The target is Brain chitinase and chia, from Eumetazoa.

Target sequence: MKSFLRSVILLVTTVLMSNVSARNWREGDGGLVRWDFDCNFNRHDIQFMPSLPEQCGGVCIANRRCTHFTHSGGTCALKRNTGSSFREDSLSGHTCGFVLNRSGQPLP

Starting antibody Fv, numbered sequentially along each chain: VH: DVHLQESGPGLVKPSQSLSLTCYVTGYSISRIKWFTWIRQFPGNKLEWMGYITSTGTIRYNPSLKNRISITRDTSKNQFFLKLNSVTAEDTASYYCAAFINEGNEYKMYWGQGTTLTVSS VL: QIVLTQSPAIMSASPGEKVTLTCSASSTGSDGVIYWYQQKPGSSPKLWIYSDDELASGVPARFSGSGSGTSYSLTISSLEAEDGASYFCHQFTPNLQTFGGGTKLEIK

Predicted structure:
Amino acid sequence: MKSFLRSVILLVTTVLMSNVSARNWREGDGGLVRWDFDCNFNRHDIQFMPSLPEQCGGVCIANRRCTHFTHSGGTCALKRNTGSSFREDSLSGHTCGFVLNRSGQPLP
Amino acid sequence: DVHLQESGPGLVKPSQSLSLTCYVTGYSISRIKWFTWIRQFPGNKLEWMGYITSTGTIRYNPSLKNRISITRDTSKNQFFLKLNSVTAEDTASYYCAAFINEGNEYKMYWGQGTTLTVSS
Amino acid sequence: QIVLTQSPAIMSASPGEKVTLTCSASSTGSDGVIYWYQQKPGSSPKLWIYSDDELASGVPARFSGSGSGTSYSLTISSLEAEDGASYFCHQFTPNLQTFGGGTKLEIK
Repeated sequence: MKSFLRSVILLVTTVLMSNVSARNWREGDGGLVRWDFDCNFNRHDIQFMPSLPEQCGGVCIANRRCTHFTHSGGTCALKRNTGSSFREDSLSGHTCGFVLNRSGQPLP
Repeated sequence: DVHLQESGPGLVKPSQSLSLTCYVTGYSISRIKWFTWIRQFPGNKLEWMGYITSTGTIRYNPSLKNRISITRDTSKNQFFLKLNSVTAEDTASYYCAAFINEGNEYKMYWGQGTTLTVSS
Repeated sequence: QIVLTQSPAIMSASPGEKVTLTCSASSTGSDGVIYWYQQKPGSSPKLWIYSDDELASGVPARFSGSGSGTSYSLTISSLEAEDGASYFCHQFTPNLQTFGGGTKLEIK
């Protein structure tokens, strides 16, 4: 019993460490997009488009080169990285997201 | 066909304000993604002055922030630039420019430019 | 503050030559998108290349754009007489936009 509890605590502790993104991605654009509030993707910009935050996923979909996006200040930053990963950051006032099946998953 | 044309006074005295109008035909300015004022100094250096977007977001070059105003009137299909407290260093050719998405093409239209001289 | 440097300020080349114009950013941080403009004497600038490497409508296929990070270039694979013009690079971000000083390309 004591050894099992230590093993369970270690497994739970390991799983709860920030190796796994705590971000709960939301569905958008008919299920084609995953997005969240207070997040950002840095770099890899290909185009900037004025939009509302909720429109940015659709703007990204319409641009076939776009894999992920960040919205802030009335502007949708369209991004392209077909590599295996791109890092998400927490950033107040920003919205970010990605188009399923155009890239890998974002990393914390 | 989209056409942009600047109009302004040509000559302004130091410390006064410059006002320019950009007349747009062939396209509704409410659909222009980025409407931008750009100036070109003697010696050909270009400077971004600021923009207004289709959603009404406005941004200015920080070097001009306290002197510049960009506005629009969608009923007249016109954009405006006001630059306060001008000096000889504001002597330049002034351009309006529009970034427009048409289908899968990203297009930019420029006016012909209007020269402003700041002189006593 | 980003400074874009285009060197040399004046370049001469003969028809048929390969020409490469360069644009170097002072560095640090901005993930903006590079645009290129062609300007002939007495005319307004024209968008030539956008999103680093996309040719604007009507631009001949002999032109190409490339680069990343702080180093960008516009290449003409085989120079033609009508290519004589000044070429400007422009870093576009939603918060700040900067132009290079331009390179005047003269045809021998």

All structures and binding outcomes described here were computed by a model rather than measured.

The first candidate carried VH Trp34Thr + VH Ser54Glu. VH Trp34, in CDR-H1, had hydrogen-bonded to the backbone of target Phe48 and packed against target Phe48, Met49, Pro50 and Thr75, while VH Ser54 only grazed Pro50. Predicted binding was much weaker, and no reliable pose emerged. Threonine probably could not replace the broad indole ring, although the pair left the cause unresolved.

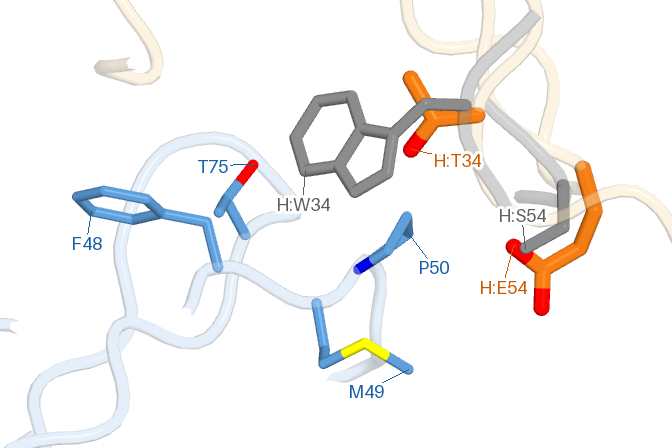
VH Trp34Thr + VH Ser54Glu overlaid on the earlier pose near target Phe48, Met49, Pro50 and Thr75, with old side chains gray, new ones orange and target residues blue. Each close-up shows one of several predicted models, with close polar atoms joined by dashes; the text follows the consensus of the predictions, so the two can differ.

VH Trp34Gly + VH Thr53Val altered the same tryptophan and a CDR-H2 threonine that rested on target Pro50. The modelled interaction became far weaker, again without a dependable pose. Glycine has no side chain for packing or hydrogen bonding, so the missing indole was the likelier cause.

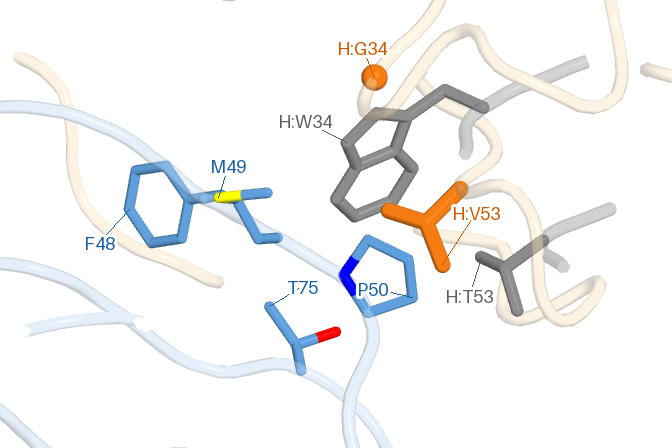
VH Trp34Gly + VH Thr53Val beside target Phe48, Met49, Pro50 and Thr75.

In CDR-H3, VH Phe99Glu + VH Asn104Gly replaced a phenylalanine with no steady target contact and an asparagine that brushed target Ala62 and Arg64. Predicted affinity increased, making this the best design so far. Neither new residue held a steady contact, and VH Tyr106 stopped packing on target Gln47. The contacts did not explain the gain, which may have reflected a change in loop shape.

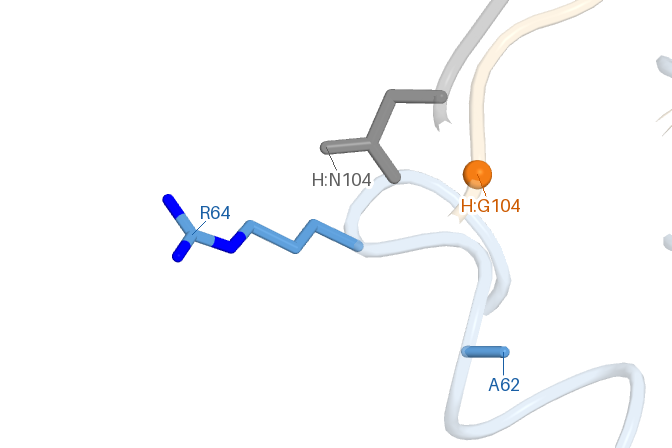
VH Asn104Gly with target Ala62 and Arg64.

VL Val33Phe enlarged a CDR-L1 residue that packed against target Asp45, Ile46 and Phe48. This candidate was expected to be a much weaker binder than the best design so far. The model could not place it reliably, suggesting that an aromatic ring was too bulky for the space valine filled.

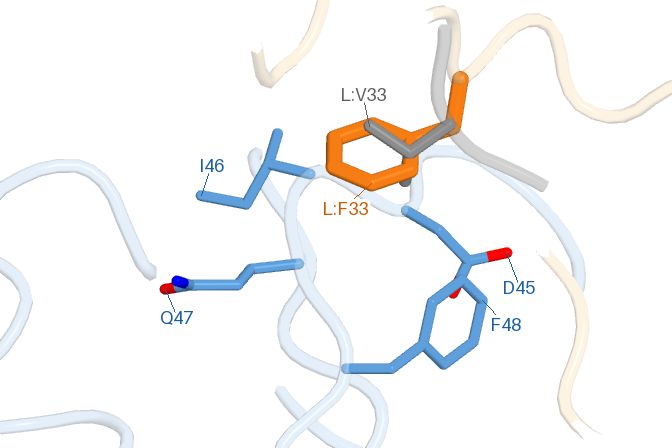
VL Val33Phe overlaid on the earlier pose beside target Asp45, Ile46, Gln47 and Phe48.

In the same loop, VL Gly29Glu added an acidic side chain where glycine had lightly touched target Arg43. The modelled interaction grew stronger, and the substitution was carried forward. The glutamate formed no persistent contact. Longer-range attraction to the positively charged arginine was plausible, but no salt bridge supported that reading.

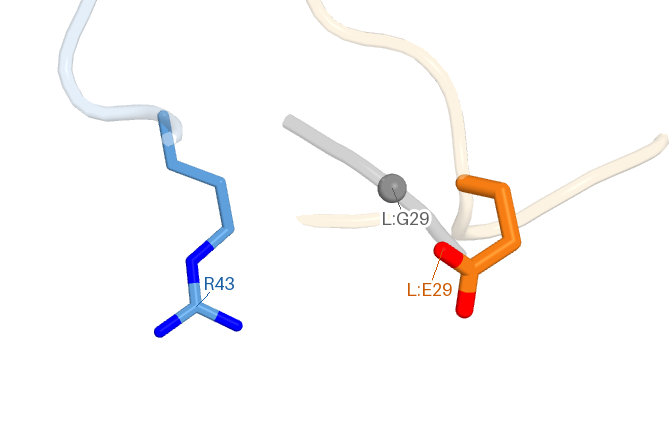
VL Gly29Glu near target Arg43.

VH Tyr106Phe + VL Phe92Tyr removed one hydroxyl and added another. VH Tyr106 by then packed on target Met49, and VL Phe92, in CDR-L3, lay against target Phe48. Predicted affinity decreased sharply. VH Phe106 merely grazed Gln47, whereas VL Tyr92 still packed on Phe48. Either the lost Met49 contact or a polar hydroxyl in a nonpolar setting could have been responsible.

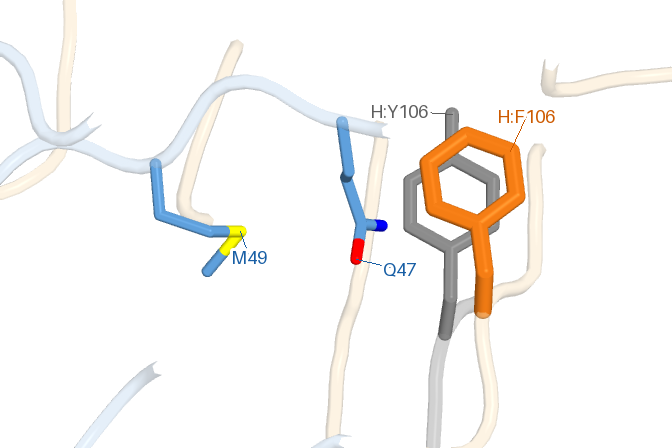
VH Tyr106Phe with target Gln47 and Met49.

VH Asn101Phe + VL Val33Leu enlarged a CDR-H3 asparagine that packed on target Met49 and the valine against target Asp45, Ile46 and Phe48. Predicted binding was weaker. Both new residues kept those partners and added Gln47, while VH Thr55 gained packing on Pro50 and VH Arg59 a hydrogen bond to the backbone of target Gly73. However, VH Tyr106 left Met49, VL Asp53 lost its salt bridge to target Arg65, and VL Glu54 stopped packing on that arginine. The added bulk may have displaced more valuable contacts than it created.

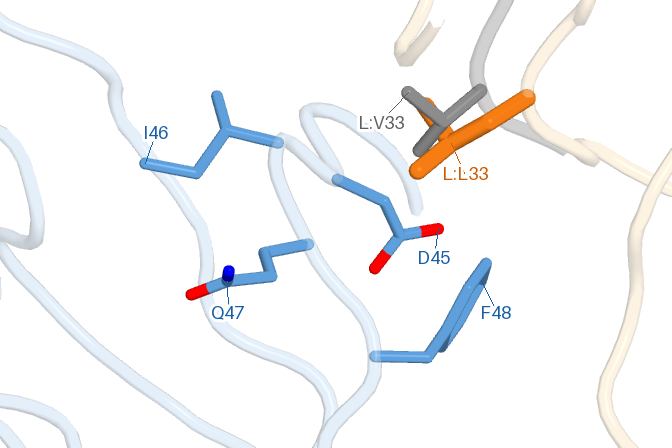
VL Val33Leu against target Asp45, Ile46, Gln47 and Phe48.

VH Tyr106Arg + VL Phe92Tyr changed the aromatic residues that lay on target Met49 and Phe48, respectively. The result was expected to be a far weaker binder, and its pose was uncertain. A charged arginine may have suited methionine poorly, but both candidates altered at VH 106 also carried VL Phe92Tyr, which could equally have explained their losses.

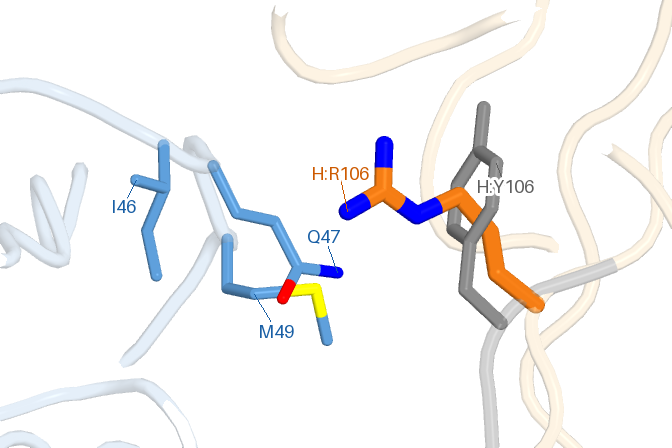
VH Tyr106Arg near target Ile46, Gln47 and Met49.

In CDR-H2, VH Thr53Ala + VH Thr57Ile replaced one threonine that packed on target Pro50 and another without a steady contact. Predicted binding strengthened, and both substitutions joined the best design so far. VH Ala53 stayed on Pro50, VH Ile57 brushed target Gly73 and Gly74, and VH Thr55 gained packing on Pro50. The smaller alanine may have let the loop settle around the proline ring, though neither substitution was tested alone.

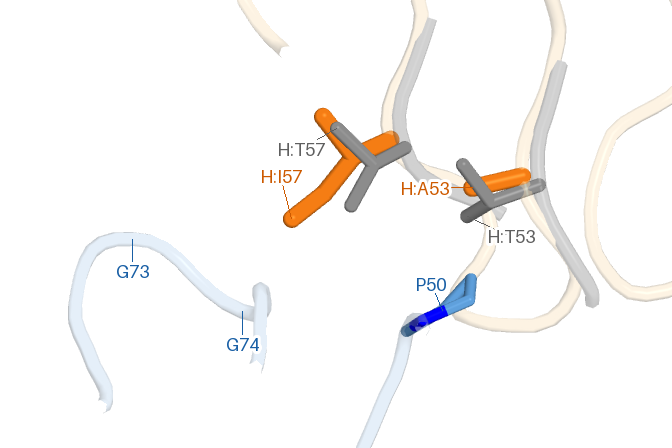
VH Thr53Ala + VH Thr57Ile with target Pro50, Gly73 and Gly74.

VH Ser54Glu was then tried by itself, at the serine that skimmed target Pro50. Predicted affinity was essentially unchanged, and the serine was retained. Glutamate touched the proline just as lightly. This tolerance, although seen in a later background, pointed to VH Trp34Thr as the source of the first candidate's loss.

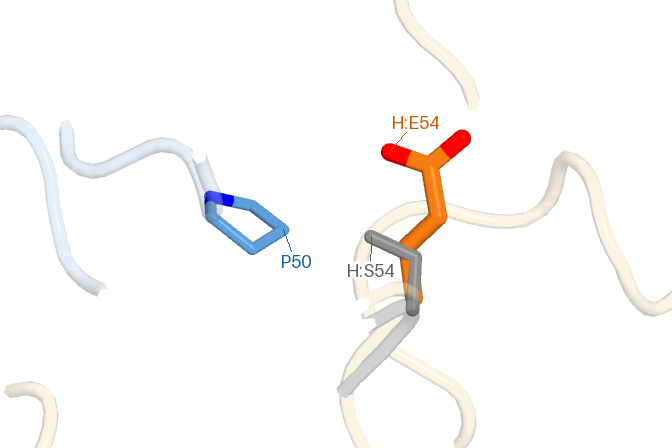
VH Ser54Glu beside target Pro50.

VH Trp34Tyr put a different aromatic residue in place of the tryptophan that hydrogen-bonded to target Phe48 and packed on Phe48, Met49, Pro50 and Thr75. The modelled interaction weakened. The pose shifted, and tyrosine kept only the packing on Met49 and Pro50. Aromatic character alone was apparently insufficient, probably because the site required both the breadth of the indole and the position of its NH donor.

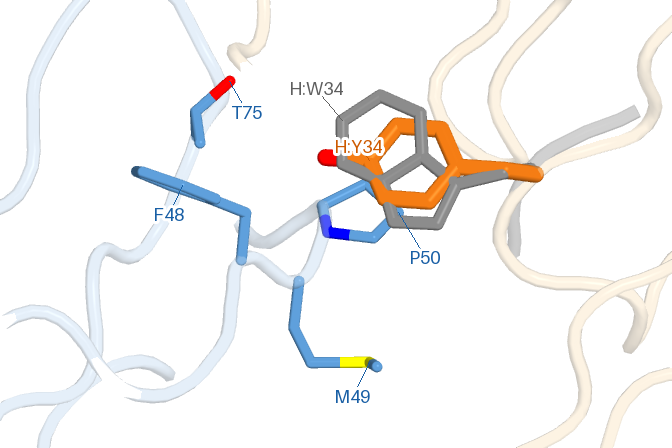
VH Trp34Tyr with target Phe48, Met49, Pro50 and Thr75.

VL Gly32Asn + VL Pro94His changed a glycine with no lasting target contact and a CDR-L3 proline that packed on target Phe48 and Thr75. Predicted binding was far weaker, with no trustworthy pose. The larger, more polar histidine may have disturbed both this packing and the loop shape that proline imposed, though the asparagine could also have contributed.

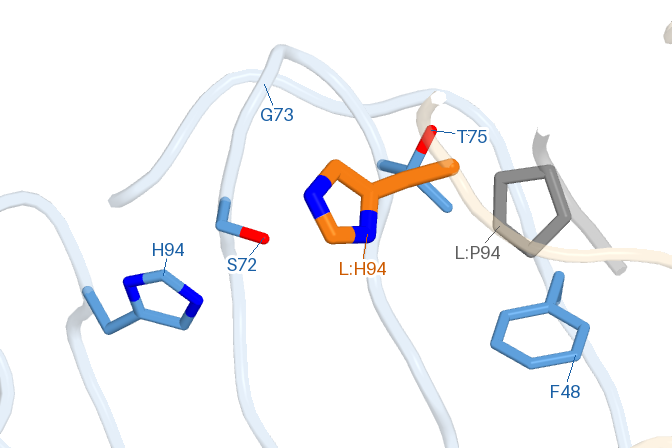
VL Pro94His near the target's Phe48, Ser72, Gly73, Thr75 and His94.

VL Gly32Val changed only that non-contacting glycine. The modelled interaction stayed about as strong, and the substitution was not kept. Valine made no steady contact either, but the VL Glu29 backbone gained a hydrogen bond to target Arg43, and VL Asp31 no longer lay close to the like-charged target Asp45. Glycine thus seemed dispensable here, which tentatively implicated VL Pro94His in the preceding loss.

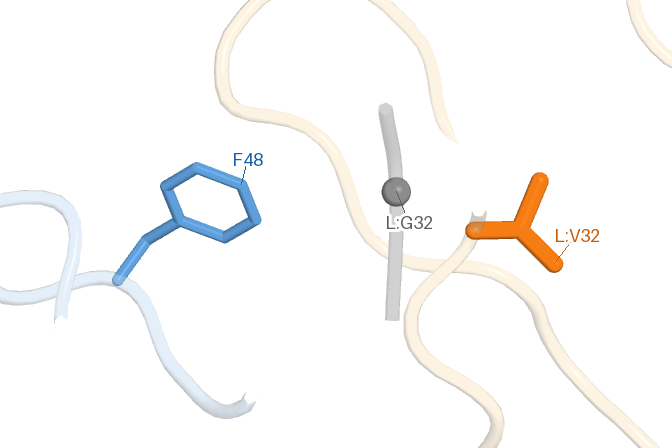
VL Gly32Val with target Phe48.

VH Thr55Met + VH Gly104Asn lengthened a residue packed on target Pro50 and restored asparagine where glycine now grazed target Ala62. Predicted affinity decreased. The methionine reached Leu52 as well as Pro50, and the asparagine brushed Ala62, Asn63 and Arg64, but VH Tyr106 lost its packing on Met49. These peripheral contacts may have come at the expense of CDR-H3 fit, although the two effects could not be separated.

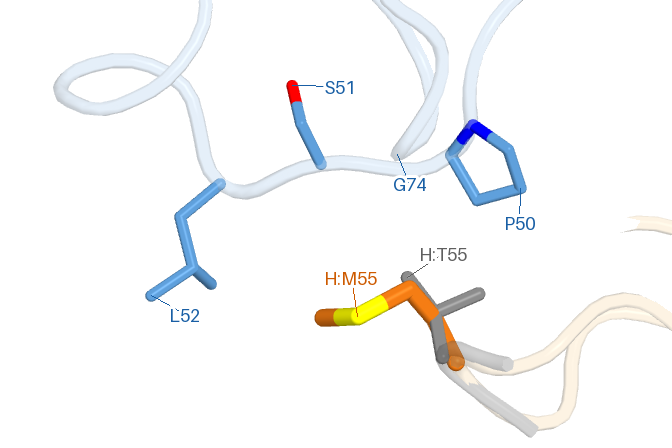
VH Thr55Met with target Pro50, Ser51, Leu52 and Gly74.

VH Lys33Leu + VL Val33Trp replaced a CDR-H1 lysine lying on target Met49 and Pro50, together with the valine against target Asp45, Ile46 and Phe48. This was expected to be a much weaker binder. Leucine preserved the lysine's packing, but tryptophan retained only Ile46. VH Asn101 also lost Met49, while VH Ile57 gained packing on Gly74. Crowding at VL 33 was the likelier explanation, given the outcome with phenylalanine alone.

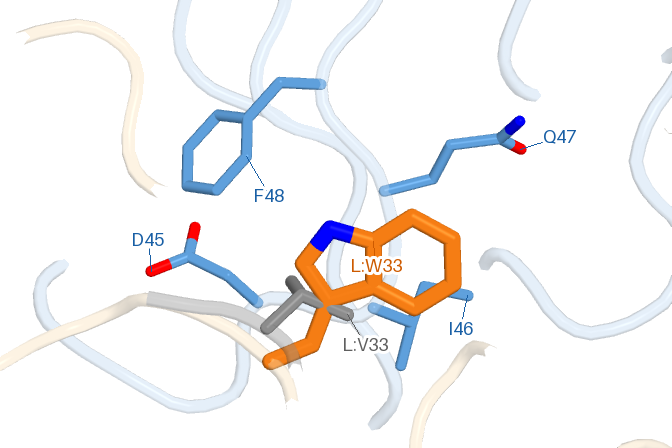
VL Val33Trp against target Asp45, Ile46, Gln47 and Phe48.

VH Trp34Tyr + VL Thr93Ser altered the tryptophan spanning target Phe48, Met49, Pro50 and Thr75, and a threonine that just touched Phe48. Predicted binding fell steeply. The pose moved, and neither new residue kept a steady contact. The loss exceeded that with VH Trp34Tyr alone, so shortening the threonine may have further unsettled an already compromised interface.

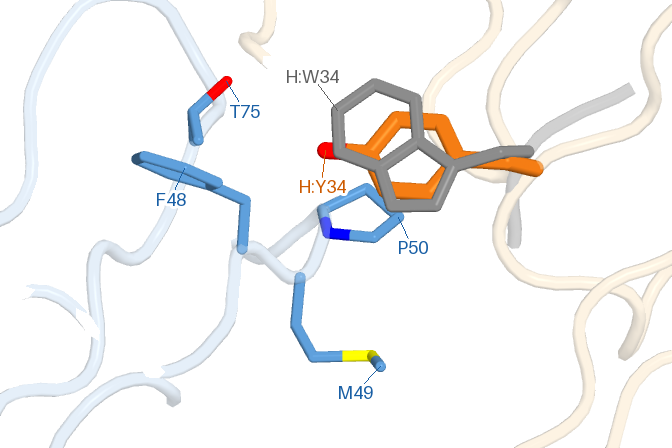
VH Trp34Tyr beside target Phe48, Met49, Pro50 and Thr75.

VH Asn101Met + VH Gly104Pro changed the asparagine on target Met49 and the glycine that skimmed target Ala62. Predicted affinity remained about the same, and neither substitution was adopted. Methionine maintained the packing on Met49, and proline made no steady contact. Both positions appeared to allow some variation, unless opposing effects had cancelled.

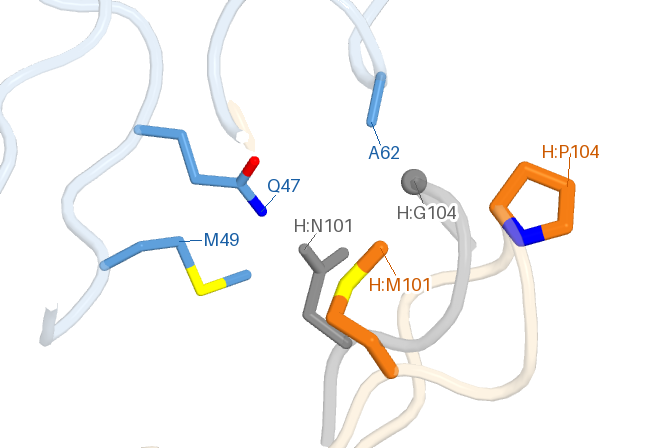
VH Asn101Met + VH Gly104Pro with target Gln47, Met49 and Ala62.

The best design overall carried VH Thr53Ala + VH Thr57Ile + VH Phe99Glu + VH Asn104Gly + VL Gly29Glu. It was expected to be a far stronger binder than the starting antibody, and its interface was modelled with confidence.

Final sequence: VH: DVHLQESGPGLVKPSQSLSLTCYVTGYSISRIKWFTWIRQFPGNKLEWMGYIASTGIIRYNPSLKNRISITRDTSKNQFFLKLNSVTAEDTASYYCAAEINEGGEYKMYWGQGTTLTVSS VL: QIVLTQSPAIMSASPGEKVTLTCSASSTESDGVIYWYQQKPGSSPKLWIYSDDELASGVPARFSGSGSGTSYSLTISSLEAEDGASYFCHQFTPNLQTFGGGTKLEIK

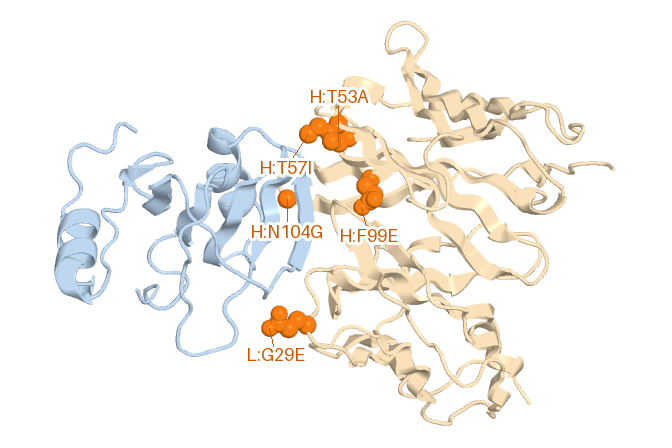
The final complex, with the target pale blue, the binder pale orange and the side chains that differ from the start as orange spheres.

The predictions favored a binder fitted closely to the target strand from Ile46 to Pro50. They called for tryptophan at VH 34, bonded to the Phe48 backbone and reaching Met49, Pro50 and Thr75, and a compact valine at VL 33 against Asp45, Ile46 and Phe48. Nonpolar VL Phe92 and VL Pro94 also covered Phe48, while VH Lys33, VH Asn101 and VH Tyr106 packed on Met49, and the small VH Ala53 and VH Thr55 met Pro50. Polar support came from VL Ser51, hydrogen-bonded to the Ile46 backbone, and from acidic VL Asp53 and VL Glu54, paired with target Arg65, though these three were never varied.

Predicted gains came from the margins of this core: glutamate at VL 29, alanine and isoleucine together at VH 53 and 57, and glutamate and glycine together at VH 99 and 104. The predictions argued against replacing VH Trp34, enlarging VL Val33, or adding contacts at the cost of those on Met49 and Arg65. Less certainly, because they were changed only in pairs, VH Tyr106, VL Phe92 and VL Pro94 also appeared best left intact.